# Fitting a minibinder to a cysteine-rich CPCC domain protein

The starting design is a 64-residue minibinder that rests its second and third helices against the target, a cysteine-rich CPCC domain-containing protein from Eubacteriales. Every structure and effect described here is computed rather than measured.

Target: MVDTGCRCEKPTKLLRMEADFSADPIWCDICNFNLDLPKLPLSFELKNELMKWILEYGKWLDLNTDKLVNRAFELQREHNEWGFRLFLKVESELGNQYCIRFSPSTSVETYIQRDLF

Starting design: MKLTEEEREEVFEVFKKLKERGILTEIEEKRADEIYKNLEEDGYLSYLEQKAVEHFAKKLKLNR

This is the structural model for those sequences.
Amino acid sequence: MVDTGCRCEKPTKLLRMEADFSADPIWCDICNFNLDLPKLPLSFELKNELMKWILEYGKWLDLNTDKLVNRAFELQREHNEWGFRLFLKVESELGNQYCIRFSPSTSVETYIQRDLF
Amino acid sequence: MKLTEEEREEVFEVFKKLKERGILTEIEEKRADEIYKNLEEDGYLSYLEQKAVEHFAKKLKLNR
Repeated sequence: MVDTGCRCEKPTKLLRMEADFSADPIWCDICNFNLDLPKLPLSFELKNELMKWILEYGKWLDLNTDKLVNRAFELQREHNEWGFRLFLKVESELGNQYCIRFSPSTSVETYIQRDLF
Repeated sequence: MKLTEEEREEVFEVFKKLKERGILTEIEEKRADEIYKNLEEDGYLSYLEQKAVEHFAKKLKLNR
């Protein structure tokens, strides 16, 4: 994998899978740059599943009202559980090429704490 | 968050520089374009859009 978006001086095998509103779901765990999902050695089917998963990120917040929706913690939990099942597939397809970890979203907790002093 | 005209121009300048340098992935470019359009129309950034702008600004500062 020659040019995936990592900015480290040396190629790294340390990755994490983490959802974000704005970014591809696979990150270099060293430089914290997201990697270009199309360029990763993953099947088209799994890449499509990851895209669907990312598109559902953040639906526990209503973008128009900027407030948590009803059952926001449950939506986040369900998204994390779905993400972990996808993570197992990602880990399997990457094999020994990479060491990848799953980083569950804490977006709801972070949103709530943004108002605490 | 409703932004002042100056704050909006700062965000637009960040997006302009990111495009010029080719730093964003295809997914990030689509999201940035959506945020740009919404900000231009409404002058408002939601919480998630603010976090996205922070991510993009960080990438610009690292010049990668």

On the binder's second helix, Ile27 meets target Asp24 and Met51, while Arg31 lies against target Phe21 and Ser22. The third helix stretches from target Leu61 and Tyr111 across to target Phe33. Each step edits the incumbent, the best design so far.

## The third helix and the tail

Q: Does isoleucine in place of Leu48 damage the interface?

A: No, predicted binding holds, and the incumbent stays. Leucine nestles among target Phe21, Gly58, Leu61 and Leu63. Isoleucine keeps Phe21 and Leu61, adds target Tyr57 and hydrogen-bonds through its backbone to target Tyr111. Similar size and hydrophobicity probably make this an even trade.

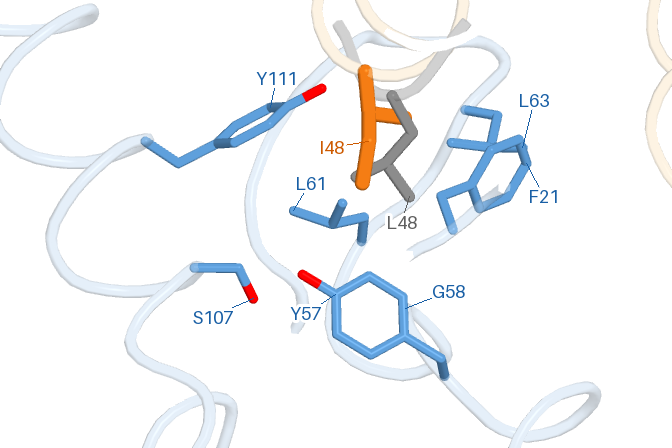
Isoleucine (orange) in place of Leu48 (gray), with target residues including Phe21, Tyr57 and Leu61 in blue. The close-ups each come from a single predicted structure, whose polar contacts are dashed; the text goes by what most predictions agree on, which may be fewer bonds.

Q: Assume glutamate in place of Tyr47. Is binding predicted to drop?

A: Yes, it is predicted to drop sharply. Tyrosine lies against target Leu61, Tyr111 and Arg114, its backbone bonded to target Asp66. The variant cannot be placed reliably, suggesting that a negative charge, even near arginine, cannot replace a broad ring.

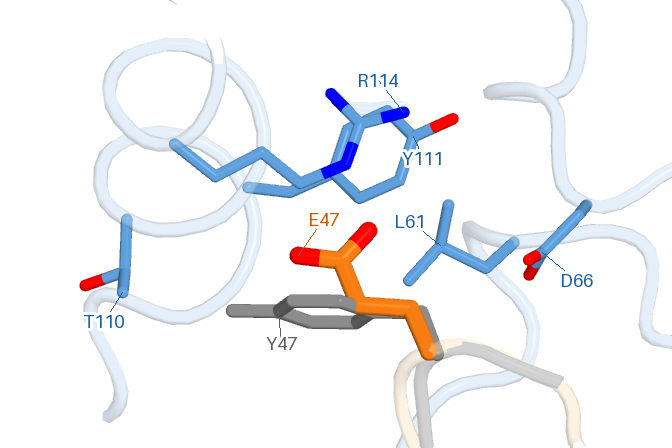
Glutamate in place of Tyr47, overlaid on the earlier pose beside target Leu61, Tyr111 and Arg114.

Q: True or false: lysine in place of Arg64 would outperform the incumbent?

A: False, the two are predicted to tie. Neither positive side chain makes lasting contact with the target from the binder's tail.

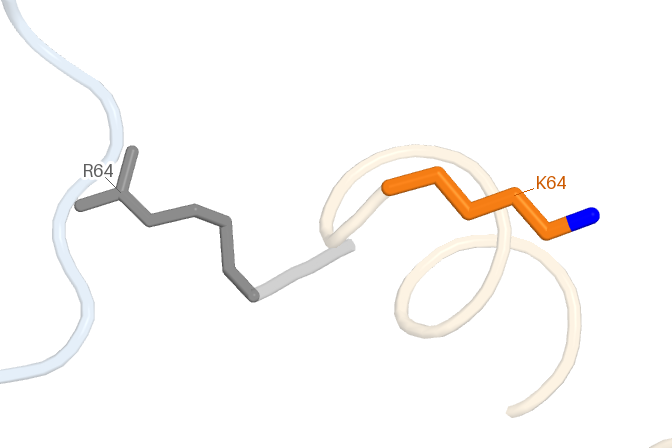
Lysine in place of Arg64, with the old binder overlaid on the new pose and no target residue nearby.

Q: How does glutamate in place of Arg64 compare with the incumbent?

A: Modelled binding is about the same, so arginine stays. Glutamate also has no settled target partner, which probably explains why reversing the charge matters so little.

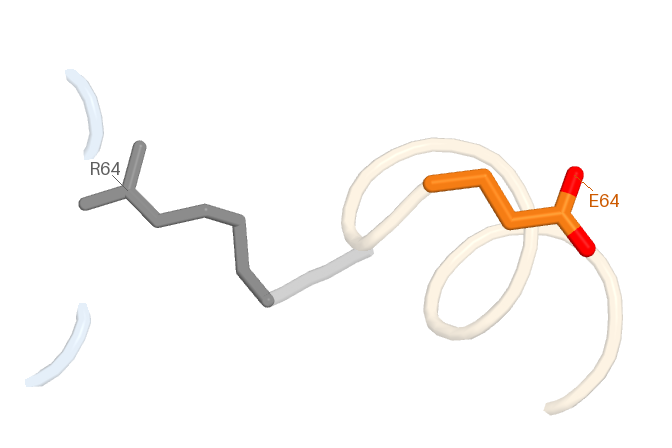
Glutamate in place of Arg64, with the old binder overlaid on the new pose and no target residue nearby.

## Along the target's loops

Q: Does isoleucine in place of Lys59 retain, exceed or fall short of the incumbent's binding?

A: It is predicted to fall far short. Lysine rests on target Phe33 and hydrogen-bonds to target Asn34. Isoleucine lacks that reach and charged tip, which may be why no dependable binding arrangement emerges.

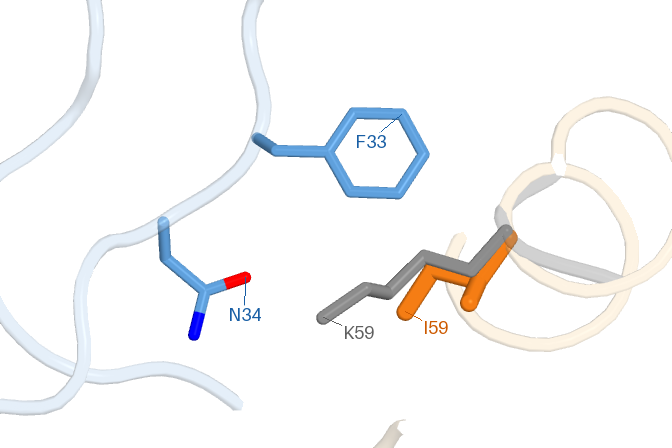
Isoleucine in place of Lys59, overlaid on the earlier pose beside target Phe33 and Asn34.

Q: Briefly, what does valine in place of Arg31 do?

A: It impairs predicted binding. Arginine covers target Phe21 and Ser22 and hydrogen-bonds to the Phe21 backbone. Valine's short side chain cannot donate such a bond, a plausible cause, although the variant's placement is uncertain.

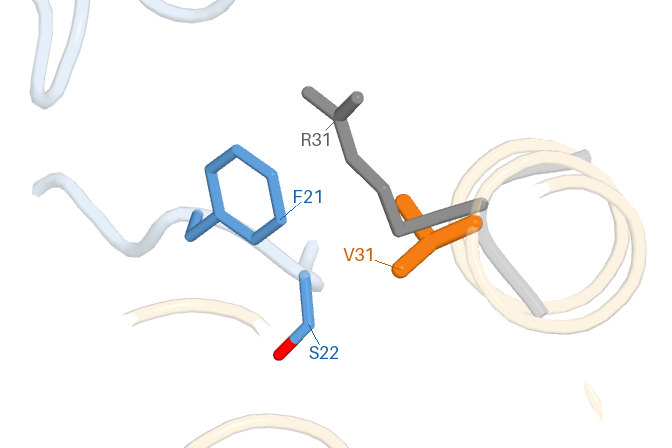
Valine in place of Arg31, overlaid on the earlier pose beside target Phe21 and Ser22.

Q: Do alanine in place of Glu49 and tyrosine in place of Lys59 damage the interface?

A: Yes, binding is expected to suffer badly, and the docking becomes unclear. Glu49 only grazes target Phe21, so losing lysine beside target Phe33 and Asn34 is a tempting explanation, but the edits are not tested separately.

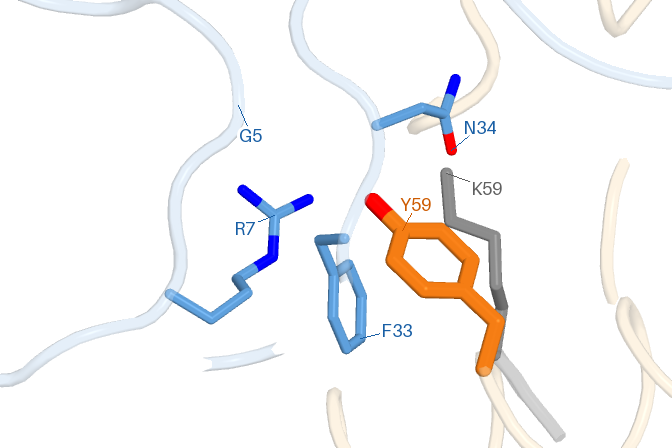
Tyrosine in place of Lys59, overlaid on the earlier pose beside target Arg7, Phe33 and Asn34.

Q: Assume serine in place of Tyr44 and tryptophan in place of Leu48. Is binding predicted to drop?

A: Yes, predicted binding drops, with no trustworthy placement. Tyr44 merely brushes target Asp66, whereas Leu48 fills the patch around target Phe21 and Leu61. Tryptophan may crowd that patch, though either edit could be responsible.

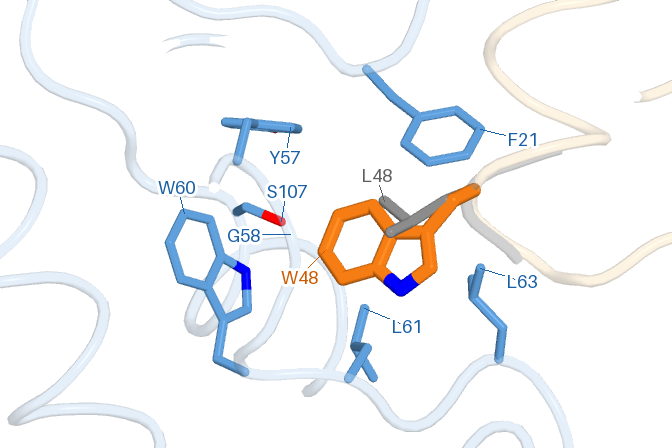
Tryptophan in place of Leu48, overlaid on the earlier pose among target Phe21, Tyr57 and Leu61.

Q: True or false: asparagine in place of Leu62 would outperform the incumbent?

A: True, it is predicted to bind better and becomes the incumbent. Asparagine keeps leucine's contact with target Phe33, and its backbone gains a hydrogen bond to target Arg7. Since the backbone makes that bond, the side chain may help indirectly, by changing how the helix end sits.

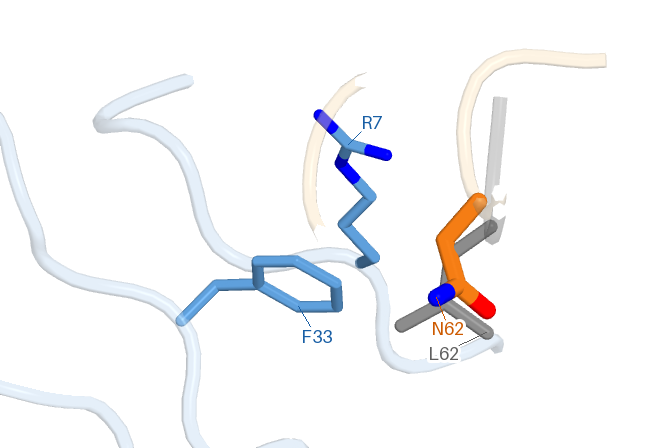
Asparagine in place of Leu62, beside target Arg7 and Phe33.

## The patch around target Leu61 and Tyr111

Q: With binder Asn62 carried forward, how does isoleucine in place of Leu48 compare?

A: Computed binding is again level, and leucine stays. Isoleucine trades target Gly58 and Leu63 for target Tyr57 and a backbone bond to Tyr111. Elsewhere, binder Arg31 gains hydrogen bonds, while binder Tyr44 loses its bond to target Asp66; these shifts may offset each other.

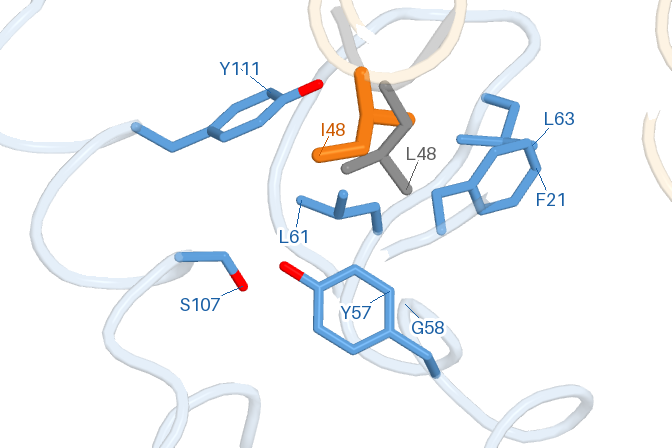
Isoleucine in place of Leu48, among target Phe21, Tyr57, Leu61 and Tyr111.

Q: Does tryptophan in place of Tyr47 retain, exceed or fall short of the incumbent's binding?

A: It retains predicted binding and is not adopted. Tryptophan preserves the contacts with target Asp66, Tyr111 and Arg114 and adds target Leu61 and Thr110. Either aromatic ring appears sufficient, with no evident reward for extra surface.

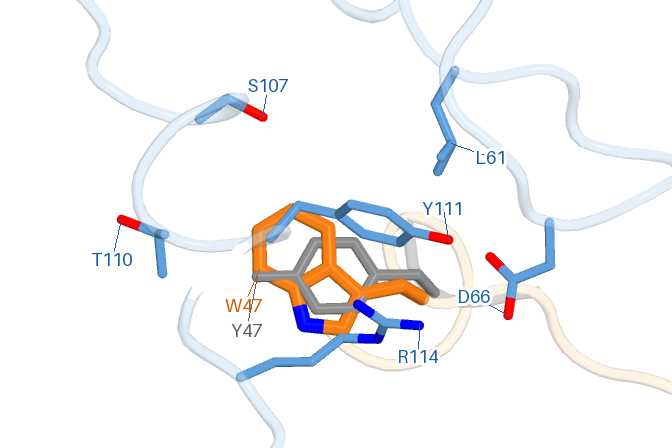
Tryptophan in place of Tyr47, beside target Leu61, Thr110, Tyr111 and Arg114.

Q: Briefly, what does glutamine in place of Leu48 do?

A: It severely impairs modelled binding and leaves the binder's position unresolved. Burying a polar amide against target Phe21, Leu61 and Leu63 would cost hydrogen bonds to water, a likely penalty that leucine and isoleucine avoid.

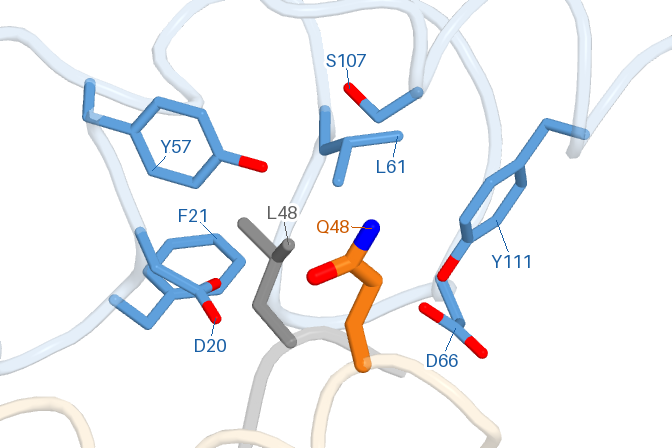
Glutamine in place of Leu48, among target Phe21, Tyr57 and Leu61.

## Across both helices and their connecting loop

Q: Do methionine in place of Ile27 and glutamate in place of Lys58 damage the interface?

A: Yes, predicted binding suffers greatly. Ile27 fits against target Asp24, Leu37, Met51 and Ile54, while Lys58 only skims target Phe33. Flexible methionine may fit less snugly, but with no reliable complex and both edits present, the charge reversal remains a suspect too.

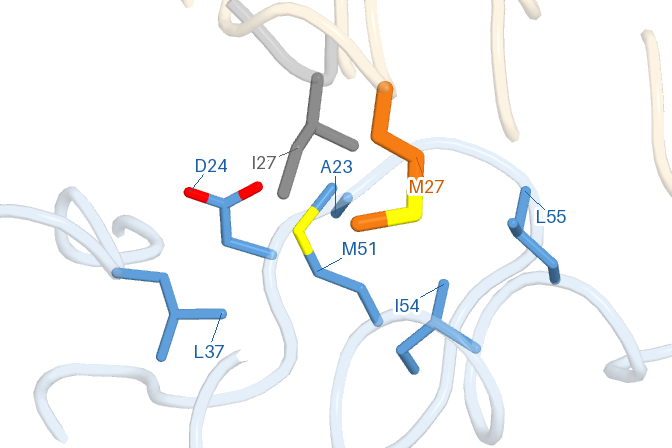
Methionine in place of Ile27, among target Asp24, Leu37, Met51 and Ile54.

Q: Assume leucine in place of Ala52 and alanine in place of Asn62. Is binding predicted to drop?

A: Yes, the predicted drop is steep, and no convincing arrangement remains. Ala52 lightly touches target Phe21 and Ser22, where leucine may lack room. Replacing Asn62 may also disturb its contacts with target Arg7 and Phe33. The effects cannot be separated.

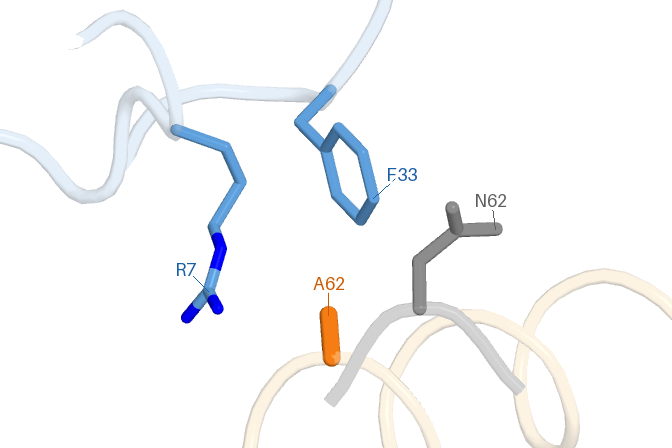
Alanine in place of Asn62, beside target Arg7 and Phe33.

Q: True or false: tyrosine in place of Lys30, with glycine in place of Ala52, would outperform the incumbent?

A: True, by a wide predicted margin, and both edits are carried forward. Lys30 has no stable target partner, whereas tyrosine rests on target Leu55. Glycine, like alanine, just grazes target Phe21 and Ser22. Binder Thr25 now also reaches target Pro38, and binder Ile35 meets Phe21. Added hydrophobic contact and reduced bulk may both help, but neither edit can take the credit alone.

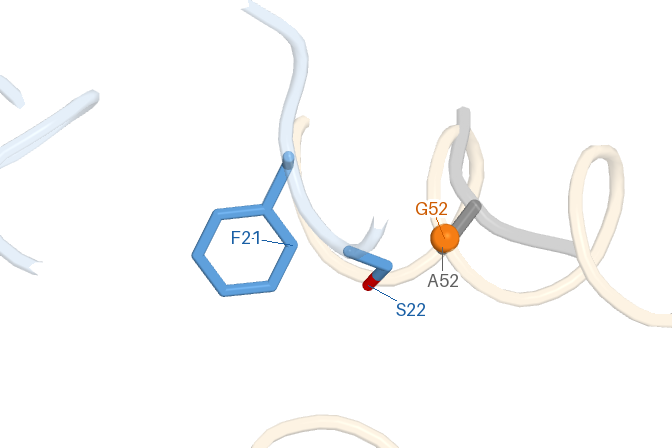
Glycine in place of Ala52, beside target Phe21 and Ser22.

Q: How does glycine in place of Ser46 compare with the new incumbent?

A: It is predicted to bind far more weakly. Serine, in the loop before the third helix, touches target Leu63 and Asp66. Glycine holds neither, and binder Glu26 loses target Met51. A more flexible loop may loosen the wider fit.

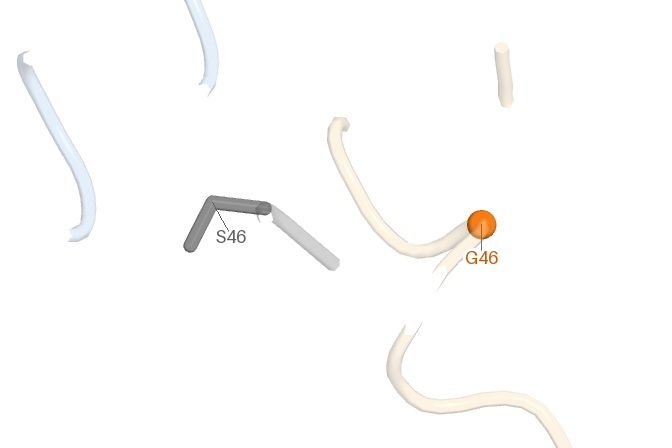
Glycine in place of Ser46, with the old binder overlaid on the new pose and no target residue nearby.

## The whole interface

The best design has tyrosine in place of Lys30, glycine in place of Ala52 and asparagine in place of Leu62. It is predicted to bind far better than the start, with a confidently modelled interface.

Final design: MKLTEEEREEVFEVFKKLKERGILTEIEEYRADEIYKNLEEDGYLSYLEQKGVEHFAKKLKNNR

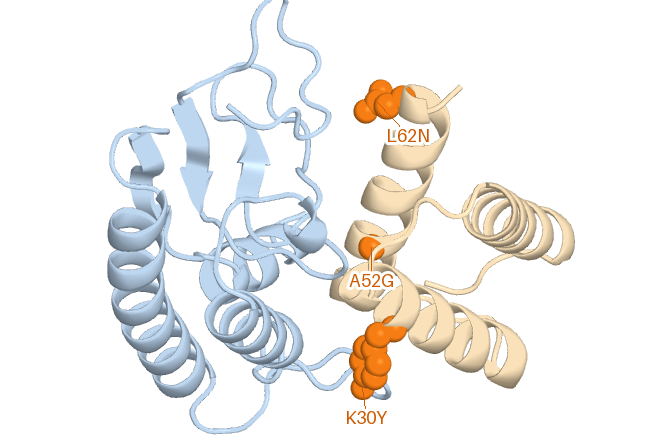
The final complex, with the target pale blue, the binder pale orange and side chains that differ from the start as orange spheres.

The predictions favor an aromatic ring at binder position 47, against target Tyr111 and Arg114, and a medium-sized hydrophobic side chain at 48, against target Phe21 and Leu61. They favor long, positive side chains at 31 and 59: in the final complex, Arg31 bonds to the backbone of target Leu55 and Tyr57, and Lys59 forms a salt bridge with target Asp36. On the binder, they also support keeping Ile27, Ser46 and Asn62, with Tyr30 and Gly52 as a pair, while position 64 accepts either charge.

They disfavor glutamate at 47, glutamine at 48, short hydrophobic side chains at 31 or 59, and glycine at 46. Extra bulk at 48 or 52 also looks risky, though that evidence comes only from paired edits.